Q: The target is an Imm51 family immunity protein from an uncultured Oscillibacter species: MADYVSVFTCKNKVSLMLQASDGTVMALGEKLGALCPDAYMNGYNWEALLRYYLEKHAPDILEGMDPDPEADMYETHWPLTPENEAKAKRFEEIIRSLVEHEEELCRLVQEEGGEIEWD

The starting design is a 93-residue minibinder: HREPTPEELARDEARYRRLAVEIEELAAGVARAGNDKAAIEQLQDRLEDLMERIKDANRATDSPEFTRAFMSLFRDLVELARILRELEIRANQ

The predicted pose of the binder on its target:
């Protein structure tokens, strides 16, 4: 089931949630941790990794973003506009692709893990 | 992995049960809201409060089983948020 990432809207915000504790997501997180000791891959680490990824591949998504990570989930928000709804949906699809095609994040963490500000 | 005490498990169970009841009540309210804008807004406020309380419960538990249970409740709230958004759009037409 691909419910580990969701986009939803409430009041004046559009939000994205990635469940770091989901079994599929955890399996990838464990692989990343084996490749890079700092990649503990809780919600805080997912926020750091995804920020690094977006800075390189889709920096427009970061504009207006207000991250709110937790230990078991990564959550982020934008003000509700059609543009930001589209950003959230694009980000959801990016995350699904990264989880479904693990090789990209594994390579990123192996080669650039030392440049990521994990936290 | 540290085993939770009986007191910790009882606290987690009480929190889970209370949140589950409140989410059922929220779902019933969503089902009755129709195009009542004031009701929709009040339900959205309650939904945001419940999401924060689930995060609080999740931060407080040491039990992987209750972590999964609280996250399941969070996903229920995500679905209710989607329904409320649809109602809000229709009410604003």
């Amino acid at each position: 089931m691909a419910d580990y990432v969701s986009v939803f809207t409430c009041k004046n915000k559009v939000s994205l949630m990635l469940q770091a504790s989901d079994g599929t997501v955890m399996a990838l997180g464990e692989k990343l941790g084996a490749l890079c000791p700092d990649a503990y891959m809780n919600g805080y680490n997912w926020e750091a990794l995804l920020r690094y990824y977006l800075e390189k591949h889709a920096p427009d998504i970061l504009e207006g973003m207000d991250p709110d990570p937790e230990a078991d989930m990564y959550e982020t928000h934008w003000p509700l506009t059609p543009e930001n709804e589209a950003k959230a949906k694009r980000f959801e699809e990016i995350i699904r692709s990264l989880v479904e095609h693990e090789e990209e994040l594994c390579r990123l963490v192996q080669e650039e893990g030392g440049e990521i500000e994990w936290d | 992995h540290r085993e939770p005490t009986p007191e910790e498990l009882a606290r987690d169970e009480a929190r889970y049960r209370r949140l589950a009841v409140e989410i059922e009540e929220l779902a019933a309210g969503v089902a009755r809201a129709g195009n009542d804008k004031a009701a929709i807004e009040q339900l959205q406020d309650r939904l945001e409060d419940l999401m924060e309380r689930i995060k609080d419960a999740n931060r407080a538990t040491d039990s992987p089983e209750f972590t999964r249970a609280f996250m399941s409740l969070f996903r229920d709230l995500v679905e209710l948020a989607r329904i409320l958004r649809e109602l809000e759009i229709r009410a604003n037409q």

Where do they meet?

A: Binder helices 2 and 3 lie against target strands carrying F8, T9, C10, M17, Q19, M73 and E75. Target loops add K11 and the acidic D68, E70 and D72. Every structure and outcome here is a computational prediction, with no experimental measurement behind it.

Q: Taking the start as the working design, what does F74->G do? The binder's ring rests on target M17 and M73.

A: The variant is predicted to bind more weakly. Glycine makes no lasting contact, and probably leaves a gap over those nonpolar methionines.

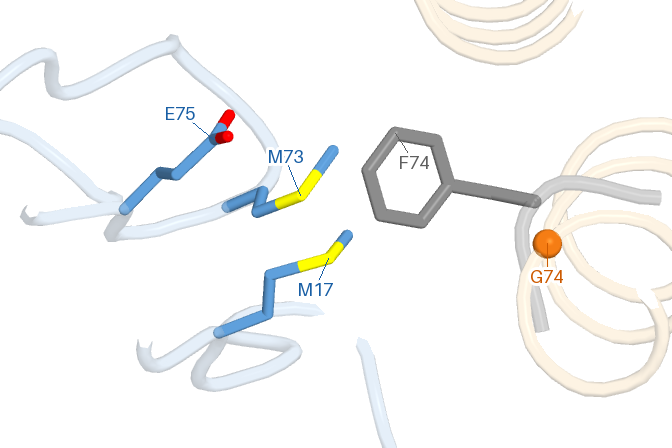
F74->G near target M17, M73 and E75, with the old side chain gray, the new one orange and target residues blue. In every panel, a dashed line is a polar contact in that particular model; the text goes by what most predictions agree on, which may be fewer bonds.

Q: What about M51->F, where the methionine lies against target F8?

A: That is predicted to be neutral, so M51 stays. Phenylalanine also meets target F8, suggesting that either nonpolar side chain can cover it.

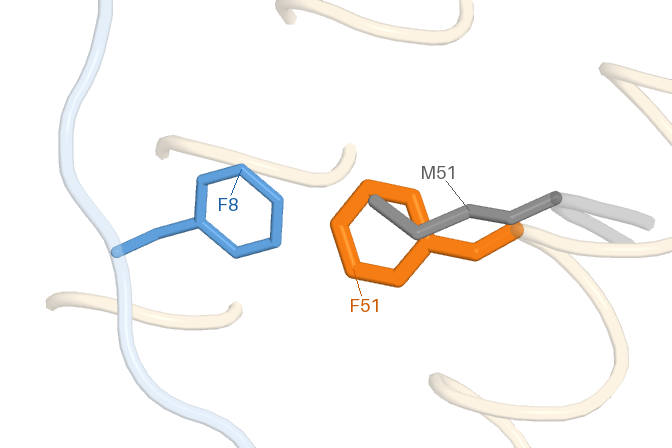
M51->F beside target F8.

Q: Binder K55 forms salt bridges with target D68 and E75 and touches M73. How does K55->Y fare?

A: It is predicted to bind far more weakly. Tyrosine touches target M73 and hydrogen-bonds to E75, but the salt bridges go, and binder F74 loses contact with target M73. A bulky, rigid ring may disturb the neighboring packing.

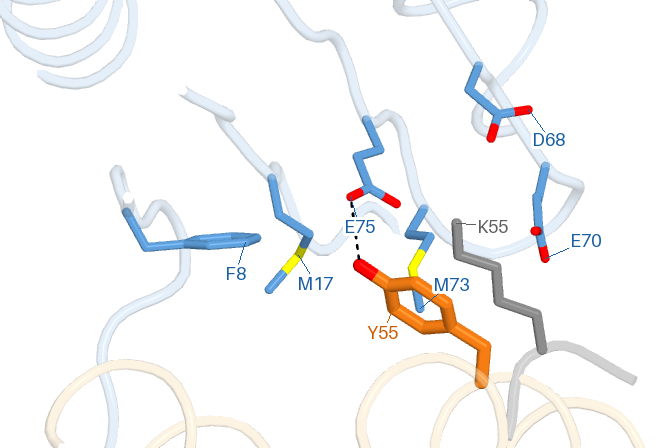
K55->Y among target D68, E70, M73 and E75.

Q: And M71->S? That methionine sits against target Q19 and M73.

A: The replacement is predicted to be deleterious. Serine hydrogen-bonds to target Q19 and D72, while binder R75 loses its bond to Q19. The new polar contacts apparently cannot make up for methionine's packing.

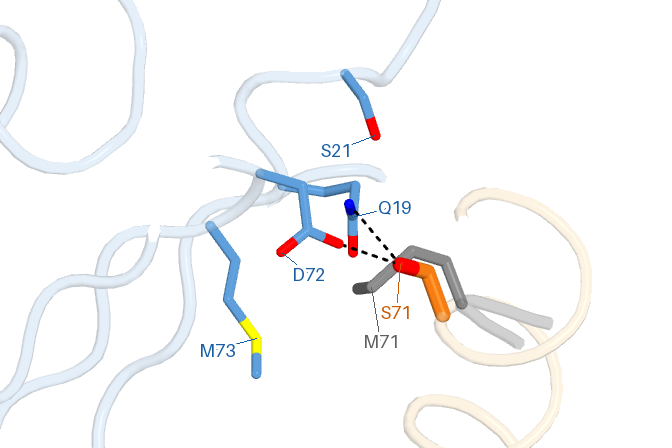
M71->S with target Q19, D72 and M73.

Q: Binder R85 leans on target T9. What happens with R85->M?

A: Weaker binding is predicted. Methionine reaches target T9 and C10, but binder A81 loses touch with target F8. Arginine's length or charge may suit this spot better.

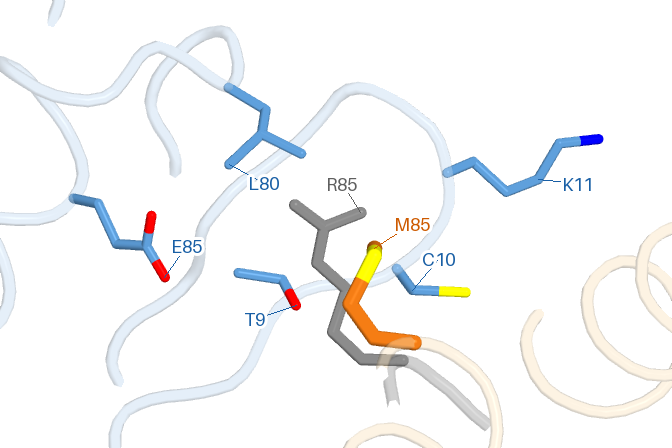
R85->M near target T9, C10 and E85.

Q: Suppose F74->W comes with R82->L. The phenylalanine covers target M17 and M73, and the arginine hydrogen-bonds to the backbone of target V7.

A: Together they are predicted to be deleterious. Tryptophan meets target F8 and M17 but leaves M73, and leucine trades the backbone bond for contact with F8. Either change could be responsible.

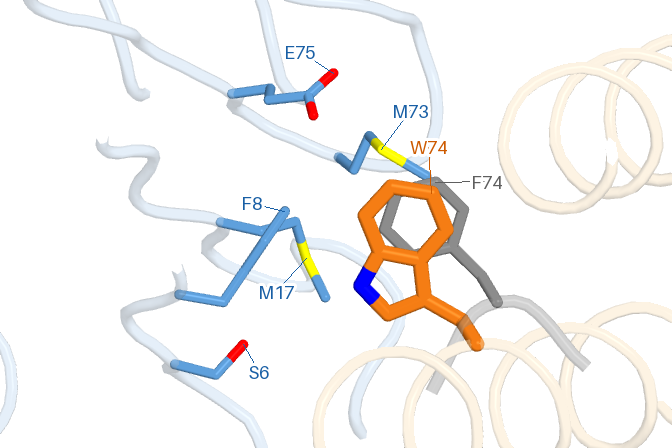
F74->W beside target F8, M17 and M73.

Q: What of L47->K with F74->M? Binder L47 only grazes target C10, while F74 lies on the target methionines.

A: This variant is predicted to bind more weakly. Lysine hydrogen-bonds to the backbone of target T9, and methionine keeps target M17 but not M73. Binder Q44 also loses target C10 and K11, and binder K55 its bridge to D68. The cost cannot be assigned to one replacement.

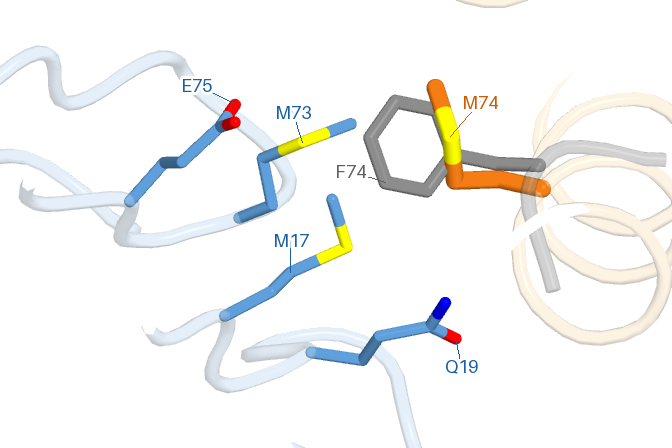
F74->M near target M17 and M73.

Q: How about R82->T alone, at the arginine that bonds to target V7's backbone?

A: Predicted binding is about the same, and R82 is retained. Threonine has no stable contact with the target, so that hydrogen bond seems dispensable.

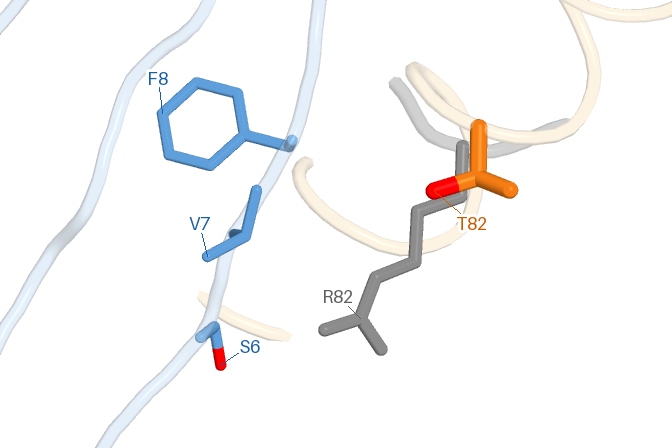
R82->T with target S6, V7 and F8.

Q: And L47->R alone, where leucine brushes target C10?

A: It is predicted to be strongly deleterious. Like lysine, arginine bonds to the backbone of target T9, and binder Q44 again loses target C10 and K11. A long, positive side chain here may gain its hydrogen bond by unsettling its neighbors.

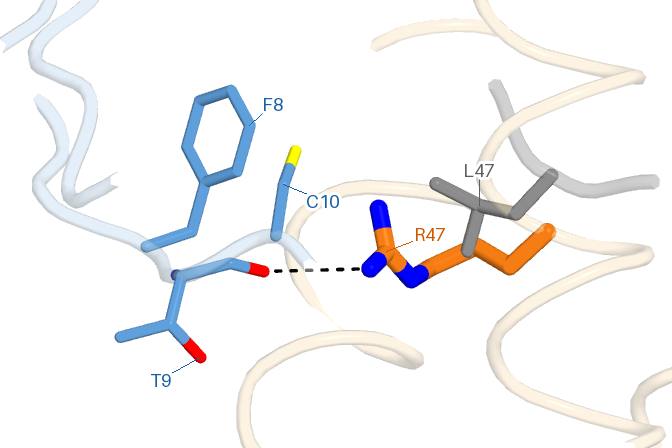
L47->R beside target F8, T9 and C10.

Q: What does R85->N do, given the arginine's contact with target T9?

A: The variant is predicted to bind more weakly. Asparagine scarcely reaches T9. Since methionine keeps that contact and also falls short, touching T9 is probably only part of arginine's contribution.

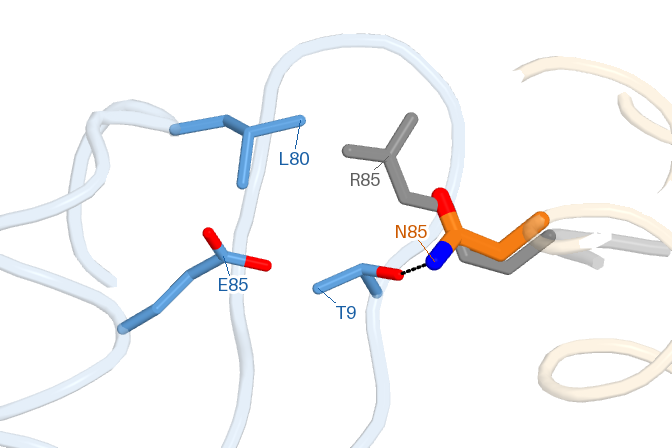
R85->N near target T9, L80 and E85.

Q: Consider K55->T with N58->D. The lysine pairs with target D68 and E75, and the asparagine hydrogen-bonds to target D72.

A: The pair is predicted to be neutral and is not carried forward. Threonine rests on target E70 and M73, while aspartate sits against the like-charged target D72. The contacts do not explain this tolerance, but it suggests that lost salt bridges alone may not account for the K55->Y result.

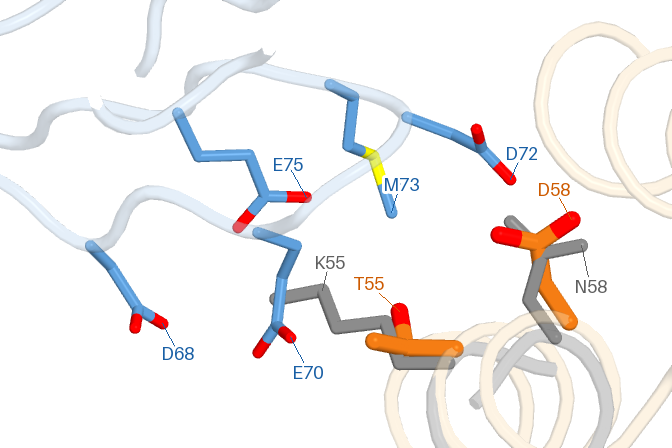
K55->T and N58->D among target D68, E70, D72, M73 and E75.

Q: Binder V78 touches target F8. What comes of V78->I?

A: This variant is predicted to bind more tightly and becomes the working design. Isoleucine keeps target F8 and also reaches S6 and M17. Its extra carbon probably fills spare room over the strands while preserving valine's branched shape.

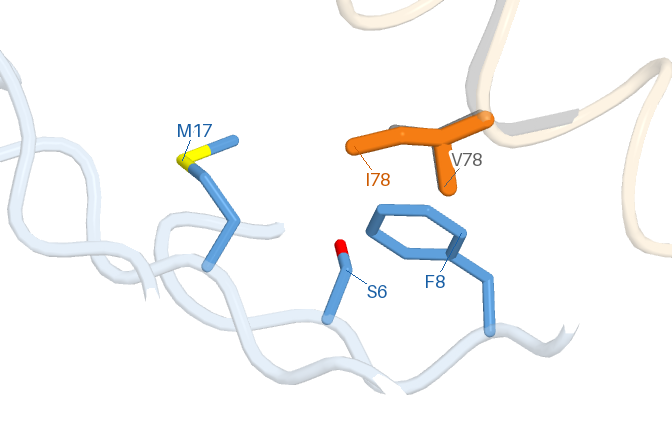
V78->I with target S6, F8 and M17.

Q: From there, what about M71->K with I78->V? Binder M71 now contacts target M17, Q19 and M73, and I78 covers target S6, F8 and M17.

A: Much weaker binding is predicted. Valine retreats to target F8, while lysine leaves the methionines for a hydrogen bond to target S21 and a salt bridge with D72. Reverting position 78 gives up the earlier gain, and lost nonpolar packing at 71 plausibly adds to the cost, as with serine.

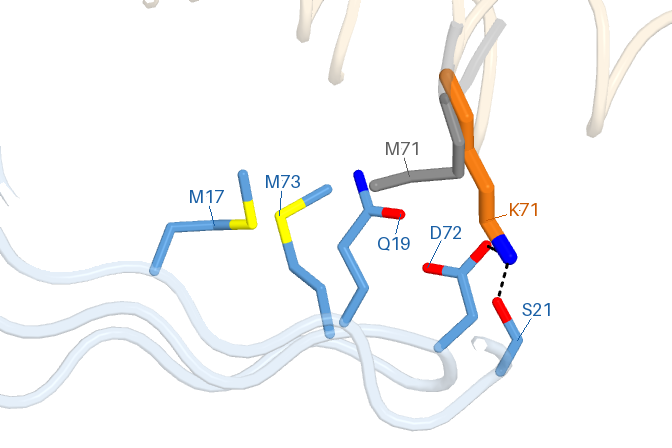
M71->K near target M17, S21, D72 and M73.

Q: And K55->I with I78->W? These replace the lysine bridging to target D68 and E75 and the isoleucine over target S6, F8 and M17.

A: The combination is predicted to be highly deleterious. No reliable bound arrangement emerges, so the new contacts are unknown. Tryptophan may be too large for the space, though its effect cannot be separated from that of K55->I.

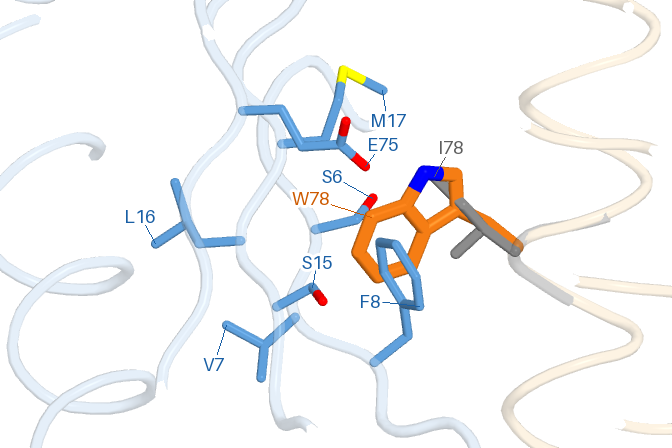
I78->W, with the variant superimposed on the earlier design's pose, near target S6, F8 and M17.

Q: Binder E79 has no persistent contact with the target. What does E79->H do?

A: Predicted binding is essentially unchanged, so E79 remains. Histidine finds no steady partner either, which probably explains the indifference.

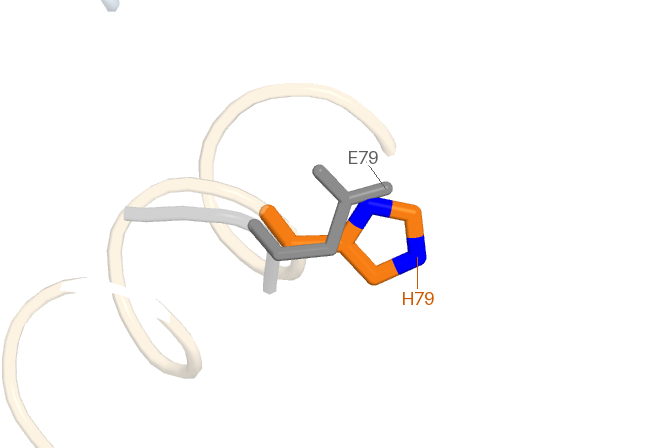
E79->H, with no target residue near enough to draw.

Q: How does F74->Y fare, at the ring lying on target M17 and M73?

A: It is predicted to be beneficial and joins I78 in the working design. Tyrosine keeps contact with both methionines and hydrogen-bonds to target E75. Its hydroxyl seems to add a polar contact without sacrificing the ring's fit.

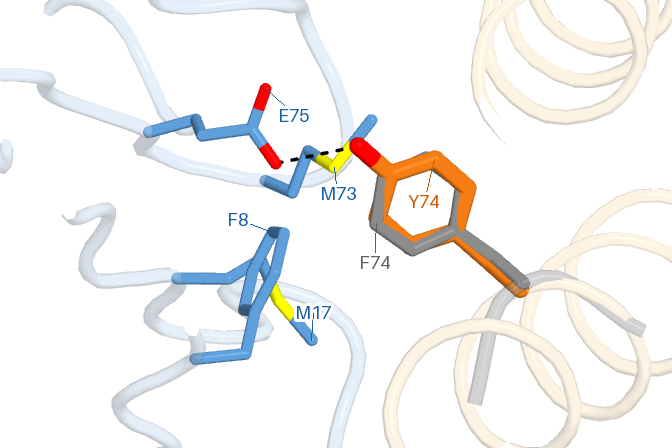
F74->Y with target M17, M73 and E75.

Q: Binder E41 only skims target K11. What about E41->D?

A: The replacement is predicted to be neutral and is not kept. Aspartate forms a salt bridge with target K11, and its backbone hydrogen-bonds to that residue. Competition from water may leave such contacts with little net value.

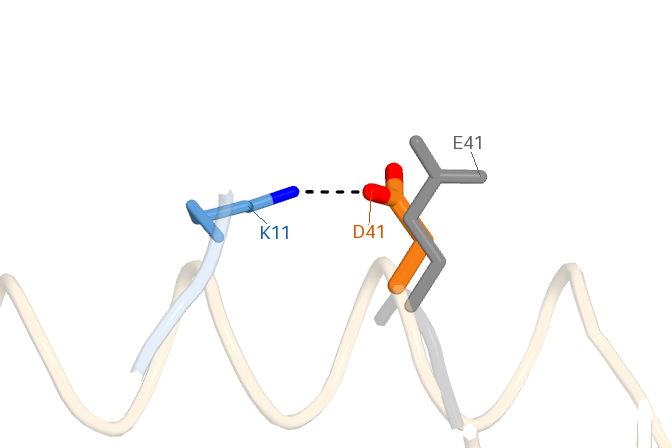
E41->D beside target K11.

Q: What happens with E48->L and N58->L together? Binder E48 lies against target C10 and K11, and N58 now only brushes target D72.

A: The variant is predicted to bind more tightly, and both leucines enter the working design. Binder L48 rests on target C10, while L58 lightly touches target D72 and M73. Leucine may suit the fairly nonpolar cysteine better than glutamate does, but the contacts offer little explanation, and neither replacement can be credited alone.

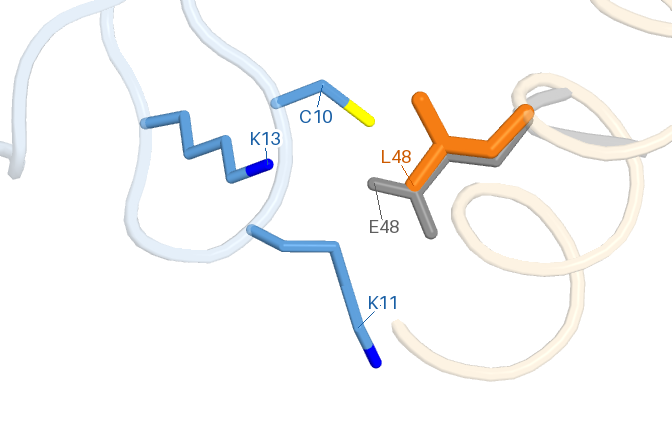
E48->L near target C10, K11 and K13.

Q: Which design comes out best overall?

A: The one carrying E48->L, N58->L, F74->Y and V78->I: HREPTPEELARDEARYRRLAVEIEELAAGVARAGNDKAAIEQLQDRLLDLMERIKDALRATDSPEFTRAFMSLYRDLIELARILRELEIRANQ

It is predicted to bind far more tightly than the start, and its interface is modelled with confidence.

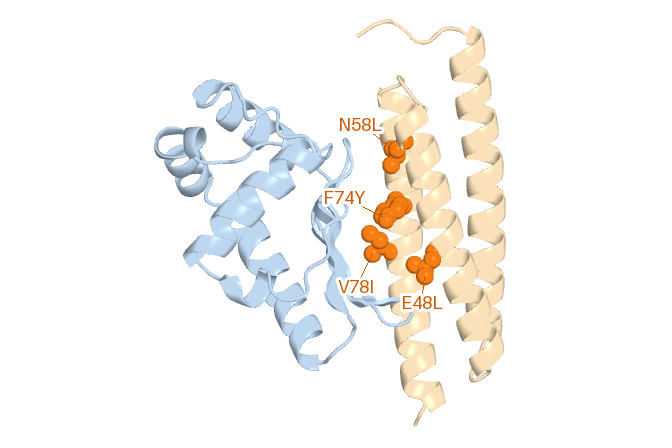
The whole final complex, with the target pale blue, the binder pale orange and the side chains that differ from the start as orange spheres.

Q: So what does this target want from a binder?

A: The predictions favor closely fitted nonpolar cover for target F8, M17 and M73. On the binder, that means methionine at 71, isoleucine at 78, methionine or phenylalanine at 51, and at 74 a tyrosine whose hydroxyl reaches target E75. Around this patch they favor arginine at 85 and, as a pair, leucines at 48 and 58. Binder K55 complements target D68 and E75, although threonine is tolerated alongside N58->D. The single replacements at binder 41, 79 and 82 make little predicted difference.

The predictions argue against removing the ring at 74, a small polar residue at 71, arginine at 47 and tyrosine at 55. Lysine at 47 or 71 and tryptophan at 74 or 78 are also suspect, though seen only in combinations. A new hydrogen bond or salt bridge looks worthwhile only where the existing packing survives.